Engineer: The target is UPF0342 protein SAMN02745249_01401, from Carnobacteriaceae: MANIYDTANQLEGELREAEQYKALAKAYEEIRADEAASEVLTEFQALQQTLYEKQQAGEEISEEEALQAQNVSGKMTENELTMELMEKERALNQVLNDINGIIMKPVQDIYQG

The starting antibody Fv is: VH: QVQLQESGPGLVKPSETLSLTCTVSGFSLSDYDDHWVRQAPGKGLEWLGVIREDGKTKYNTPFTSRLTISVDTSKNQFSLKLSSVTAADTAVYYCARDRGDSDYHWGQGTLVTVSS VL: EIVLTQSPDFQSVTPKEKVTITCRASQSVLLGLHWYQQKPDQSPKLLIKHGSFRASGIPSRFSGSGSGTDFTLTINSLEAEDAATYYCQQSFYKLWTFGQGTKLEIK

Co-folded model of the target and the binder:
Amino acid sequence: MANIYDTANQLEGELREAEQYKALAKAYEEIRADEAASEVLTEFQALQQTLYEKQQAGEEISEEEALQAQNVSGKMTENELTMELMEKERALNQVLNDINGIIMKPVQDIYQG
Amino acid sequence: QVQLQESGPGLVKPSETLSLTCTVSGFSLSDYDDHWVRQAPGKGLEWLGVIREDGKTKYNTPFTSRLTISVDTSKNQFSLKLSSVTAADTAVYYCARDRGDSDYHWGQGTLVTVSS
Amino acid sequence: EIVLTQSPDFQSVTPKEKVTITCRASQSVLLGLHWYQQKPDQSPKLLIKHGSFRASGIPSRFSGSGSGTDFTLTINSLEAEDAATYYCQQSFYKLWTFGQGTKLEIK
Repeated sequence: MANIYDTANQLEGELREAEQYKALAKAYEEIRADEAASEVLTEFQALQQTLYEKQQAGEEISEEEALQAQNVSGKMTENELTMELMEKERALNQVLNDINGIIMKPVQDIYQG
Repeated sequence: QVQLQESGPGLVKPSETLSLTCTVSGFSLSDYDDHWVRQAPGKGLEWLGVIREDGKTKYNTPFTSRLTISVDTSKNQFSLKLSSVTAADTAVYYCARDRGDSDYHWGQGTLVTVSS
Repeated sequence: EIVLTQSPDFQSVTPKEKVTITCRASQSVLLGLHWYQQKPDQSPKLLIKHGSFRASGIPSRFSGSGSGTDFTLTINSLEAEDAATYYCQQSFYKLWTFGQGTKLEIK
């Protein structure tokens, strides 16, 4: 019988073959081939990382950052390629959330009986 | 002070068209988005759609075939028409205006009952 | 299409306690997440915009935090008047979605 780490590696392989994974990868490749979409996505990712780091450090979000976030979100919603990426990302995230729910059941069973 | 007021019939028969108007009063108009939201008795908030001052609309997917939102800038009003209603469309209907930066103003809501 | 999931669905609390309500988005909304309070037979009232900015006239006991997918509304010293249903709402796509709501009651 395989150990749990062999099973995790098999899951990784199956995720790479999932339609949701392939769709996201294709959407990302299309963005990389488009200069305007690449710039918008880069700006989105940079801001997302900055906001995450401030949250972890307990720092307050400035009004300038809130305005920047509104501007970046507008650009993301107005570009067809970035919108497609967001749709594919949502689909994959649903799969990942379902898997995480399954994995956490044994821990929940210990505390809930 | 900006104020929004929903108006229209409180009772609508099944298969007919639900029609509501939101009247905005207060200060002069600039760029904004006008929204309709409803809440069935005992349920959560459900977004219906938005219209911008320039007339562009977006509708929540389940309503795209039945919903029309329009604006009359000369009267500072925007309107909702929902066709082919059933008992499932019974709800309190709210209008809301976003003046940018998520500065939302809500009406007090009006109950519309769909019943024969 | 962005789904907002609130936790908990319901909480019964004692006055003066700290209350934490969470909202998780199915994908990043950056800071396009807002919190509302709704009392019976009233329209929703905006509490927090853009994750952490209190709306005009909102008491300082209300605070918000978060960005991206994970957001929190905190009431630091609950008062009896805070008994209400609380909703998160996203505006990232201009297609609003609301969380399912969290009902707070006073013990």

How does it sit?

Analyst: Every structure and change in binding here is a prediction, with no measurement behind it. Numbering is sequential along each chain; H: and L: mark the antibody's heavy and light chains, and unprefixed residues are the target's.

The light chain lies against a mostly helical surface. In CDR-L1, L:L30 and L:L31 cover a hydrophobic patch including F44, L51 and A69, while L:Q27 hydrogen-bonds to the M86 backbone and L:S28 to Q48. In CDR-L2, L:H50 hydrogen-bonds to Q70 and L:F53 rests on I61, S62, E63 and A66. CDR-L3 sets L:F92 and L:Y93 against a methionine-rich area around M76, M83 and M86.

Engineer: What happens to binding with L:Q27K+L:S28V+L:H50L+L:F92Y?

Analyst: Predicted binding decreases sharply. The pose changes, and the hydrogen bonds to M86, Q48 and Q70 disappear; valine and leucine side chains cannot make them. L:Y92 keeps S73 and T77 but loses hydrophobic F44, M76 and M86.

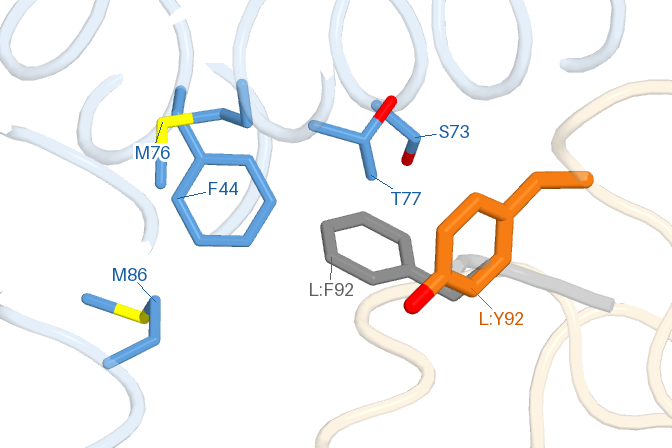
L:F92Y is shown with the old side chain gray, the new one orange, and target residues including F44, M76 and M86 blue. Only one of the repeated predictions is pictured each time, with dashes for its possible hydrogen bonds; some don't hold up in repeat predictions, and the text doesn't count them.

Engineer: Would L:L31G+L:H50A+L:F92H+L:Y93E improve on the parent, our best design so far?

Analyst: No, a large predicted setback. No reliable pose emerges. Glycine and alanine strip away side chains that meet A66, while histidine and glutamate are probably too polar for the methionine patch.

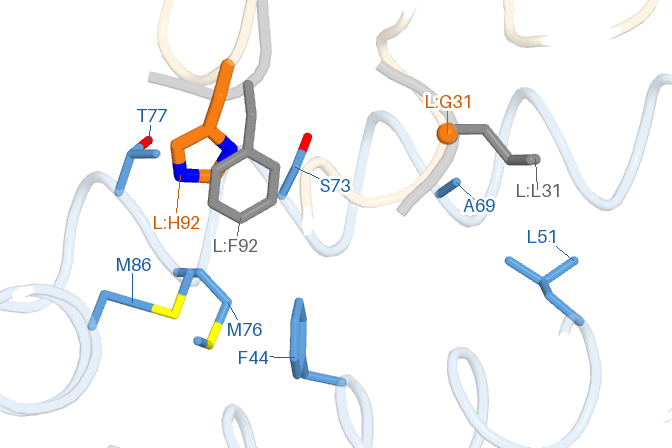
L:F92H+L:L31G is overlaid on the parent's pose near F44, L51 and M86.

Engineer: Does L:Q27L+L:S28E+L:L30N+L:F53T help or hurt?

Analyst: It hurts badly in the prediction, and the placement is uncertain. Polar asparagine plausibly suits F44 and L51 less than leucine does, and threonine offers I61 less surface than a phenyl ring.

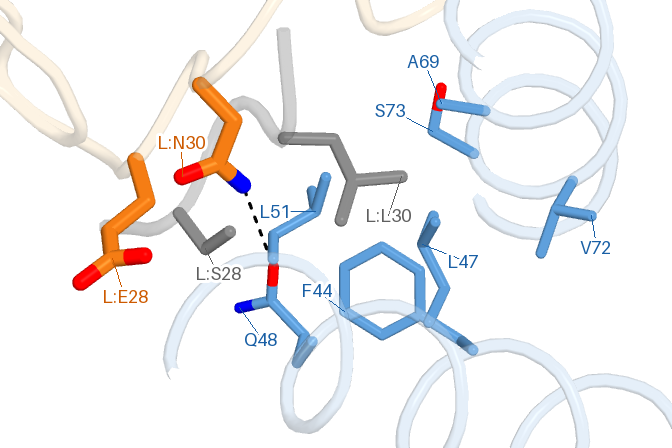
L:L30N+L:S28E appears beside F44, Q48 and L51.

Engineer: What's the effect of H:D54N+H:G100D+H:D101K+L:L31I?

Analyst: Strongly negative, as modelled. In the parent, L:L31 is well packed, but of these heavy-chain residues only H:D101 even grazes the target, at Q70. Without a dependable new pose, the cause stays open.

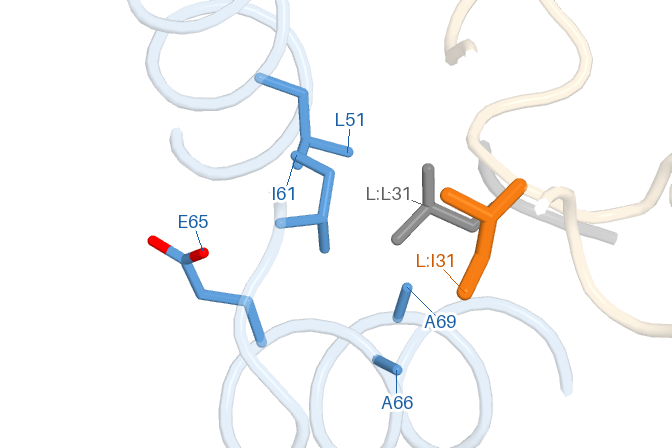
L:L31I is drawn with L51, I61, A66 and A69.

Engineer: How does binding respond to L:L30I+L:F53L?

Analyst: It is predicted to decrease. L:I30 keeps F44 and A69 and gains L47, but loses Q48, L51 and V72. L:L53 retains only E63. Earlier branching at one position and a missing ring at the other seem to reduce hydrophobic coverage.

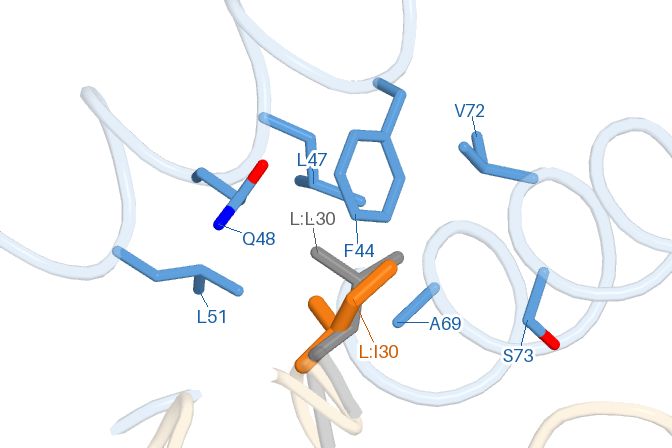
L:L30I sits among F44, L47, L51 and V72.

Engineer: Would L:F53H+L:F92L be an improvement?

Analyst: No, a major computed setback, with no settled pose. Both phenyl rings go, one from I61 and A66, the other from F44 and M76. Their broad nonpolar faces may matter, though their contributions can't be separated here.

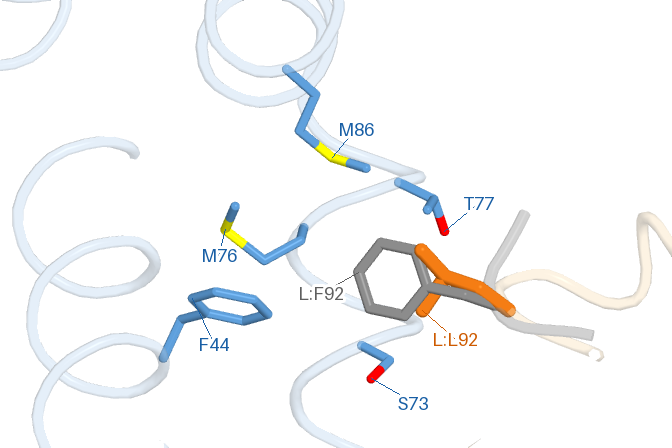
L:F92L is shown against F44, M76 and M86.

Engineer: Does H:G100D+H:D103N+L:L30I+L:L31I help or hurt?

Analyst: It is expected to hurt greatly. The new contacts can't be trusted. Isoleucine preserves hydrophobicity but reshapes both residues that meet L51 and A69; alternatively, losing glycine could strain CDR-H3.

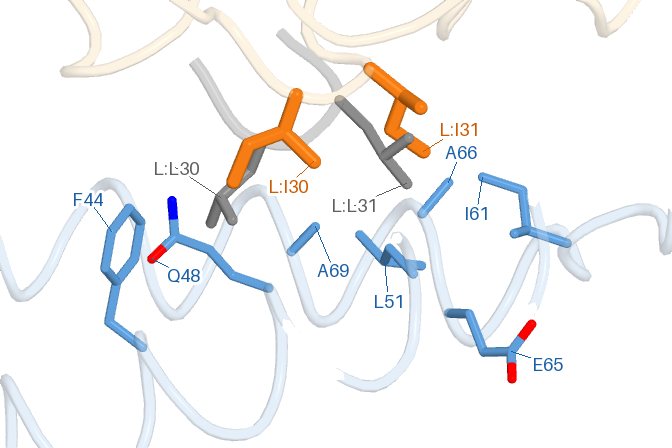
L:L30I+L:L31I appears with F44, L51, I61 and A69.

Engineer: What effect does H:D101T+L:L30I+L:F53M+L:F92I have?

Analyst: A very negative predicted one. Again both phenylalanines are replaced and no convincing pose results. Methionine and isoleucine are still nonpolar, which suggests that hydrophobicity alone is insufficient without the matching shape.

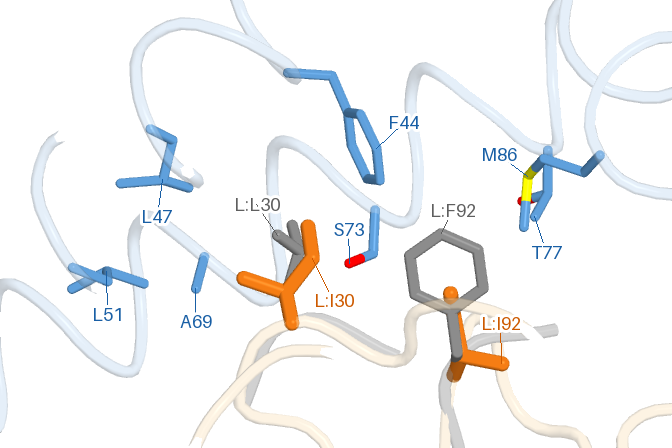
L:L30I+L:F92I is pictured near F44, L51 and M86.

Engineer: What happens with H:R52K+L:Q27N+L:H50N+L:S91T?

Analyst: Predicted binding increases, and this becomes the parent. The contacts don't explain it. The shorter L:N27 keeps R90 but loses M86, as L:F92 also loses M86. L:N50 only brushes A66 and Q70, without histidine's hydrogen bond. Neither H:K52 nor L:T91 makes a lasting contact, any more than its predecessor.

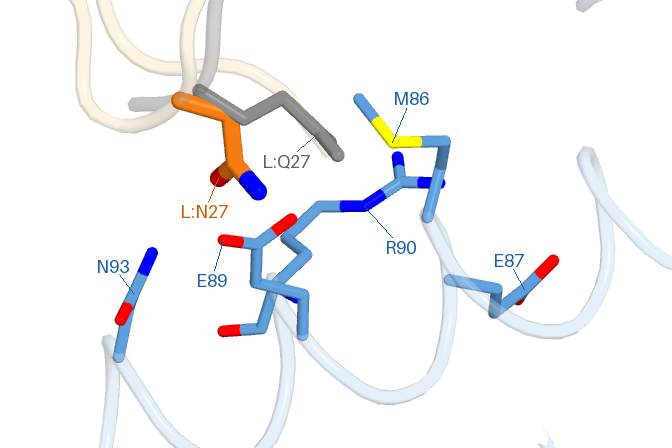
L:Q27N is shown beside M86, E89 and R90.

Engineer: Would adding H:E53D+H:S102G+L:V29I+L:L31I improve on that?

Analyst: Yes, a predicted improvement, and all four carry forward. L:I31 keeps A66 and A69 while losing L51 and I61. L:F92 gains packing against T77 and M86 but gives up a backbone hydrogen bond to S73. The other replacements touch little or nothing, so they may act through loop shape. Evidently L:L31I is tolerable, despite its presence in earlier setbacks.

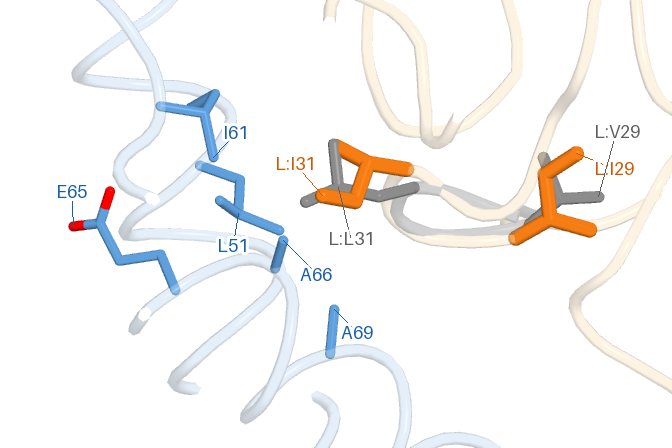
L:L31I+L:V29I is drawn near L51, I61, A66 and A69.

Engineer: Does L:N27D+L:S28L help or hurt?

Analyst: It hurts predicted binding severely. In this parent, L:N27 hydrogen-bonds to the M86 backbone. Aspartate loses that bond and puts a negative charge near E89, probably causing repulsion. L:L28 lies against F44 and Q48 but cannot reproduce serine's hydrogen bond.

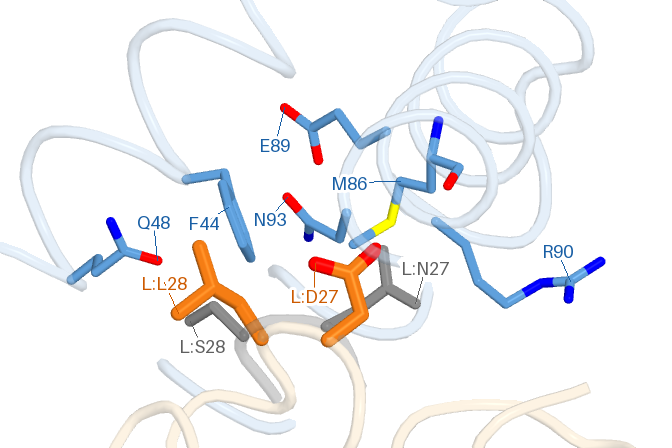
L:N27D+L:S28L appears with F44, Q48, M86 and E89.

Engineer: What's the effect of H:G100H+H:G102N+L:L30Y+L:F92V?

Analyst: Heavily negative in the prediction, with the pose unresolved. Tyrosine may crowd the leucine's site around F44, L47 and L51, while valine may underfill the phenylalanine's. Both glycines skimming Q70 also acquire side chains.

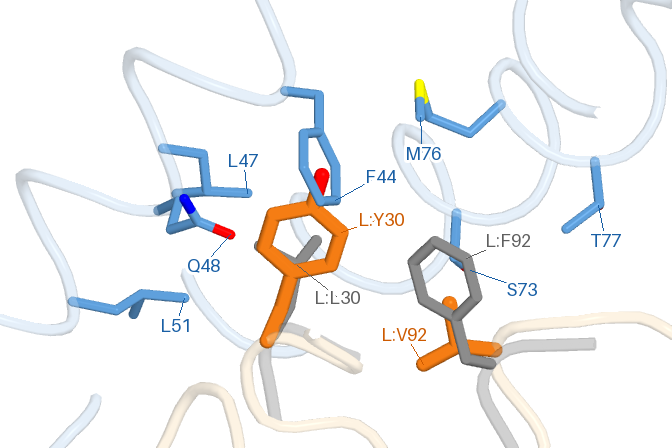
L:L30Y+L:F92V is overlaid on the parent's pose by F44, L51 and M76.

Engineer: Where does binding go with H:R99D+L:N27Q+L:N50H+L:Y93M?

Analyst: It is computed to fall steeply. L:H50 regains its hydrogen bond to Q70, and L:M93 meets T77 and M83 as tyrosine does. However, L:Q27 trades the M86 backbone bond for packing against R90. That loss may contribute, as may the charge reversal H:R99D, despite its lack of contact.

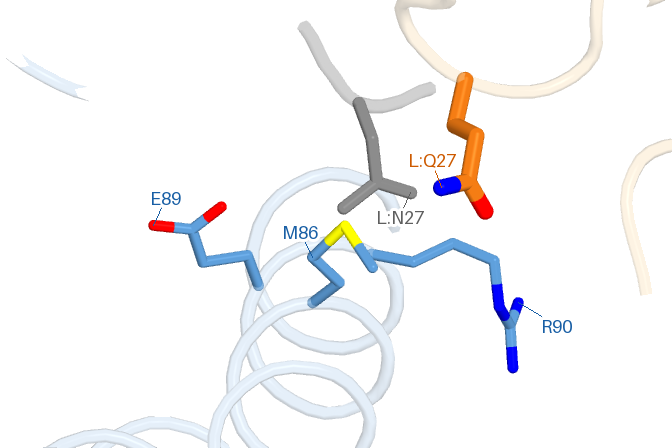
L:N27Q is pictured with M86, E89 and R90.

Engineer: Would H:D101A+L:S28D beat the parent?

Analyst: No, it's a lateral change by prediction, so the parent stays. L:D28 preserves serine's F44 contact and hydrogen bond to Q48, suggesting another small polar residue can serve. H:A101 turns a glancing contact with Q70 into a backbone hydrogen bond, without net benefit.

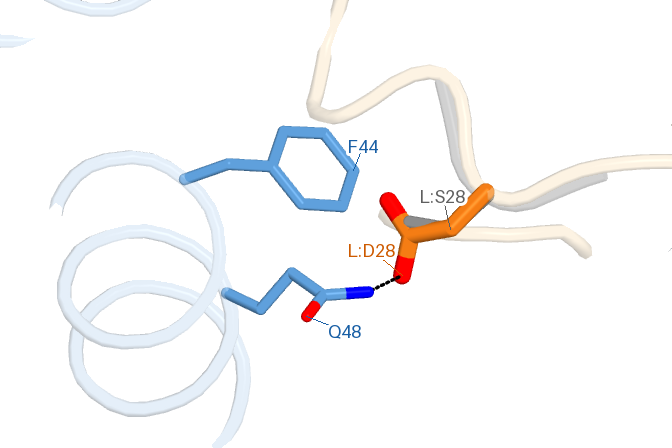
L:S28D is shown next to F44 and Q48.

Engineer: Does H:D33Y+H:Y104I help or hurt?

Analyst: It helps predicted binding, and both are kept. In CDR-H1, H:D33 has no stable contact, whereas the longer, uncharged tyrosine hydrogen-bonds to E78. H:K52 now reaches E78 too, and L:N50 bonds to Q70, though L:L30 loses V72. Offering an acidic residue a hydrogen-bond donor is a plausible gain, but H:Y104I, out of contact before and after, could contribute indirectly.

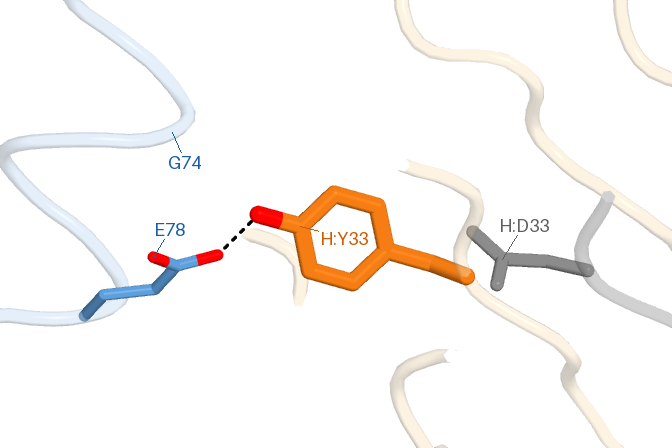
H:D33Y is drawn with G74 and E78.

Engineer: What effect does H:G100D+L:N27Q+L:L30I+L:I31L have?

Analyst: A strongly negative modelled one. L:Q27 keeps the M86 bond but lacks asparagine's bond to E89. L:I30 loses L51, which L:L31 picks up, and H:D100 merely grazes Q70 and N71. These modest shifts don't fully explain the drop.

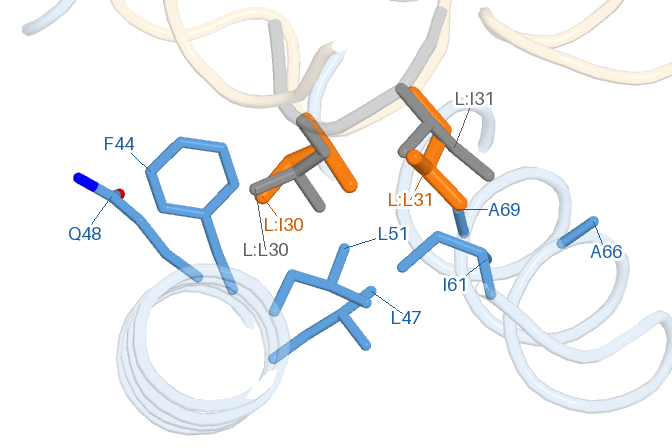
L:L30I+L:I31L sits among F44, L47, L51 and I61.

Engineer: What happens to binding with H:K58Y+H:I104V+L:N27Q+L:Y93M?

Analyst: It is predicted to decrease greatly. Yet H:Y58 packs against T77 and E78 where lysine only skims T77, and L:M93 adds T77 to the methionine contacts. H:V104 stays clear of the target. L:Q27 again lacks the E89 hydrogen bond, one possible cost that extra packing may not repay.

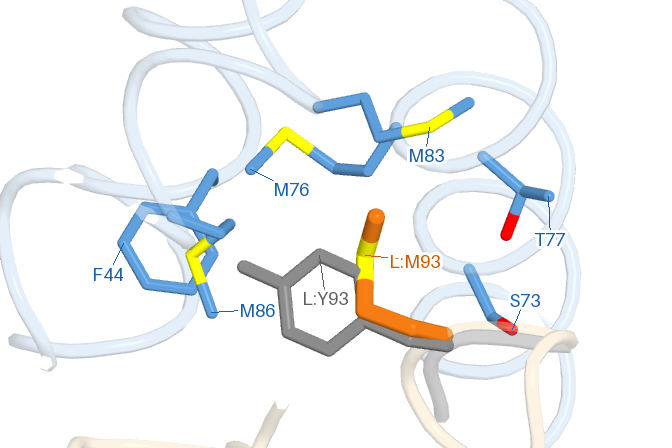
L:Y93M appears against M76, T77, M83 and M86.

Engineer: Would H:K52N+L:K94H improve on the parent?

Analyst: No, a predicted setback. Short, neutral asparagine loses lysine's salt bridge to E78, and L:H94 loses the packing and backbone hydrogen bond at T77. The bonds from H:Y33 to E78 and L:N50 to Q70 also vanish, suggesting this polar network loosens as a whole.

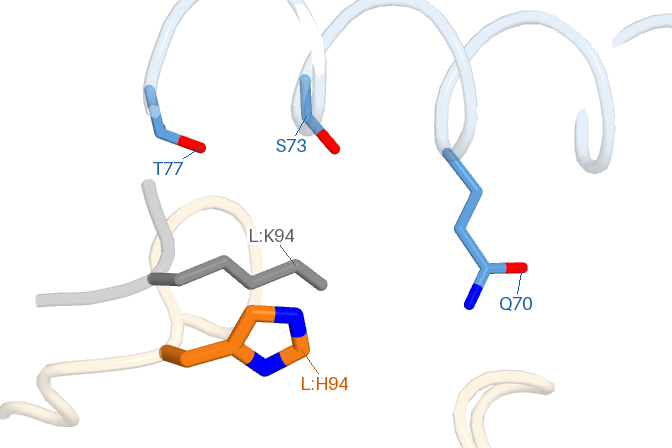
L:K94H is shown near Q70, S73 and T77.

Engineer: Which design comes out best?

Analyst: The one carrying H:D33Y+H:R52K+H:E53D+H:S102G+H:Y104I+L:Q27N+L:V29I+L:L31I+L:H50N+L:S91T. Its interface is confidently modelled, and it is predicted to bind far better than the start: VH: QVQLQESGPGLVKPSETLSLTCTVSGFSLSDYYDHWVRQAPGKGLEWLGVIKDDGKTKYNTPFTSRLTISVDTSKNQFSLKLSSVTAADTAVYYCARDRGDGDIHWGQGTLVTVSS VL: EIVLTQSPDFQSVTPKEKVTITCRASNSILIGLHWYQQKPDQSPKLLIKNGSFRASGIPSRFSGSGSGTDFTLTINSLEAEDAATYYCQQTFYKLWTFGQGTKLEIK

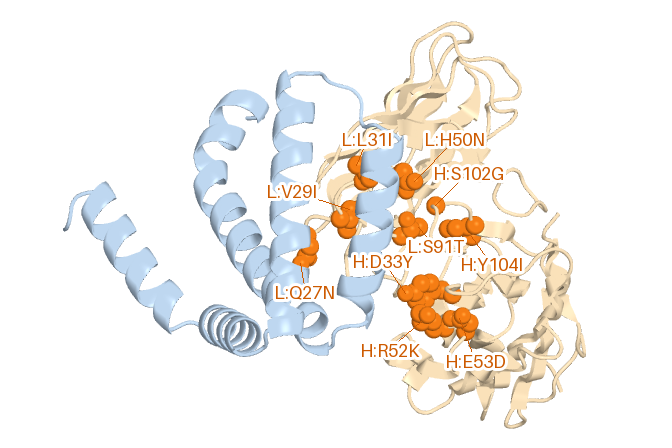
The whole complex shows the target pale blue and the binder pale orange, with side chains that differ from the start as orange spheres.

Engineer: So what does this target want?

Analyst: The predictions favor a closely fitted hydrophobic center: L:L30 against F44, L47 and L51, L:I31 and L:F53 against I61 and A66, and aromatic L:F92 and L:Y93 over the methionine patch. Around it they favor compact polar side chains, with L:N27 at M86 and E89, serine or aspartate at L:28 for Q48, and L:N50 at Q70. H:Y33 and H:K52 offer E78 a donor and a positive charge, while L:K94 holds T77.

They disfavor designs that replace L:L30, L:F53, L:F92 or L:Y93, put an acid beside E89, return L:N27 to glutamine, or give up the E78 salt bridge. Since every replacement comes with others, these preferences are inferences from combinations.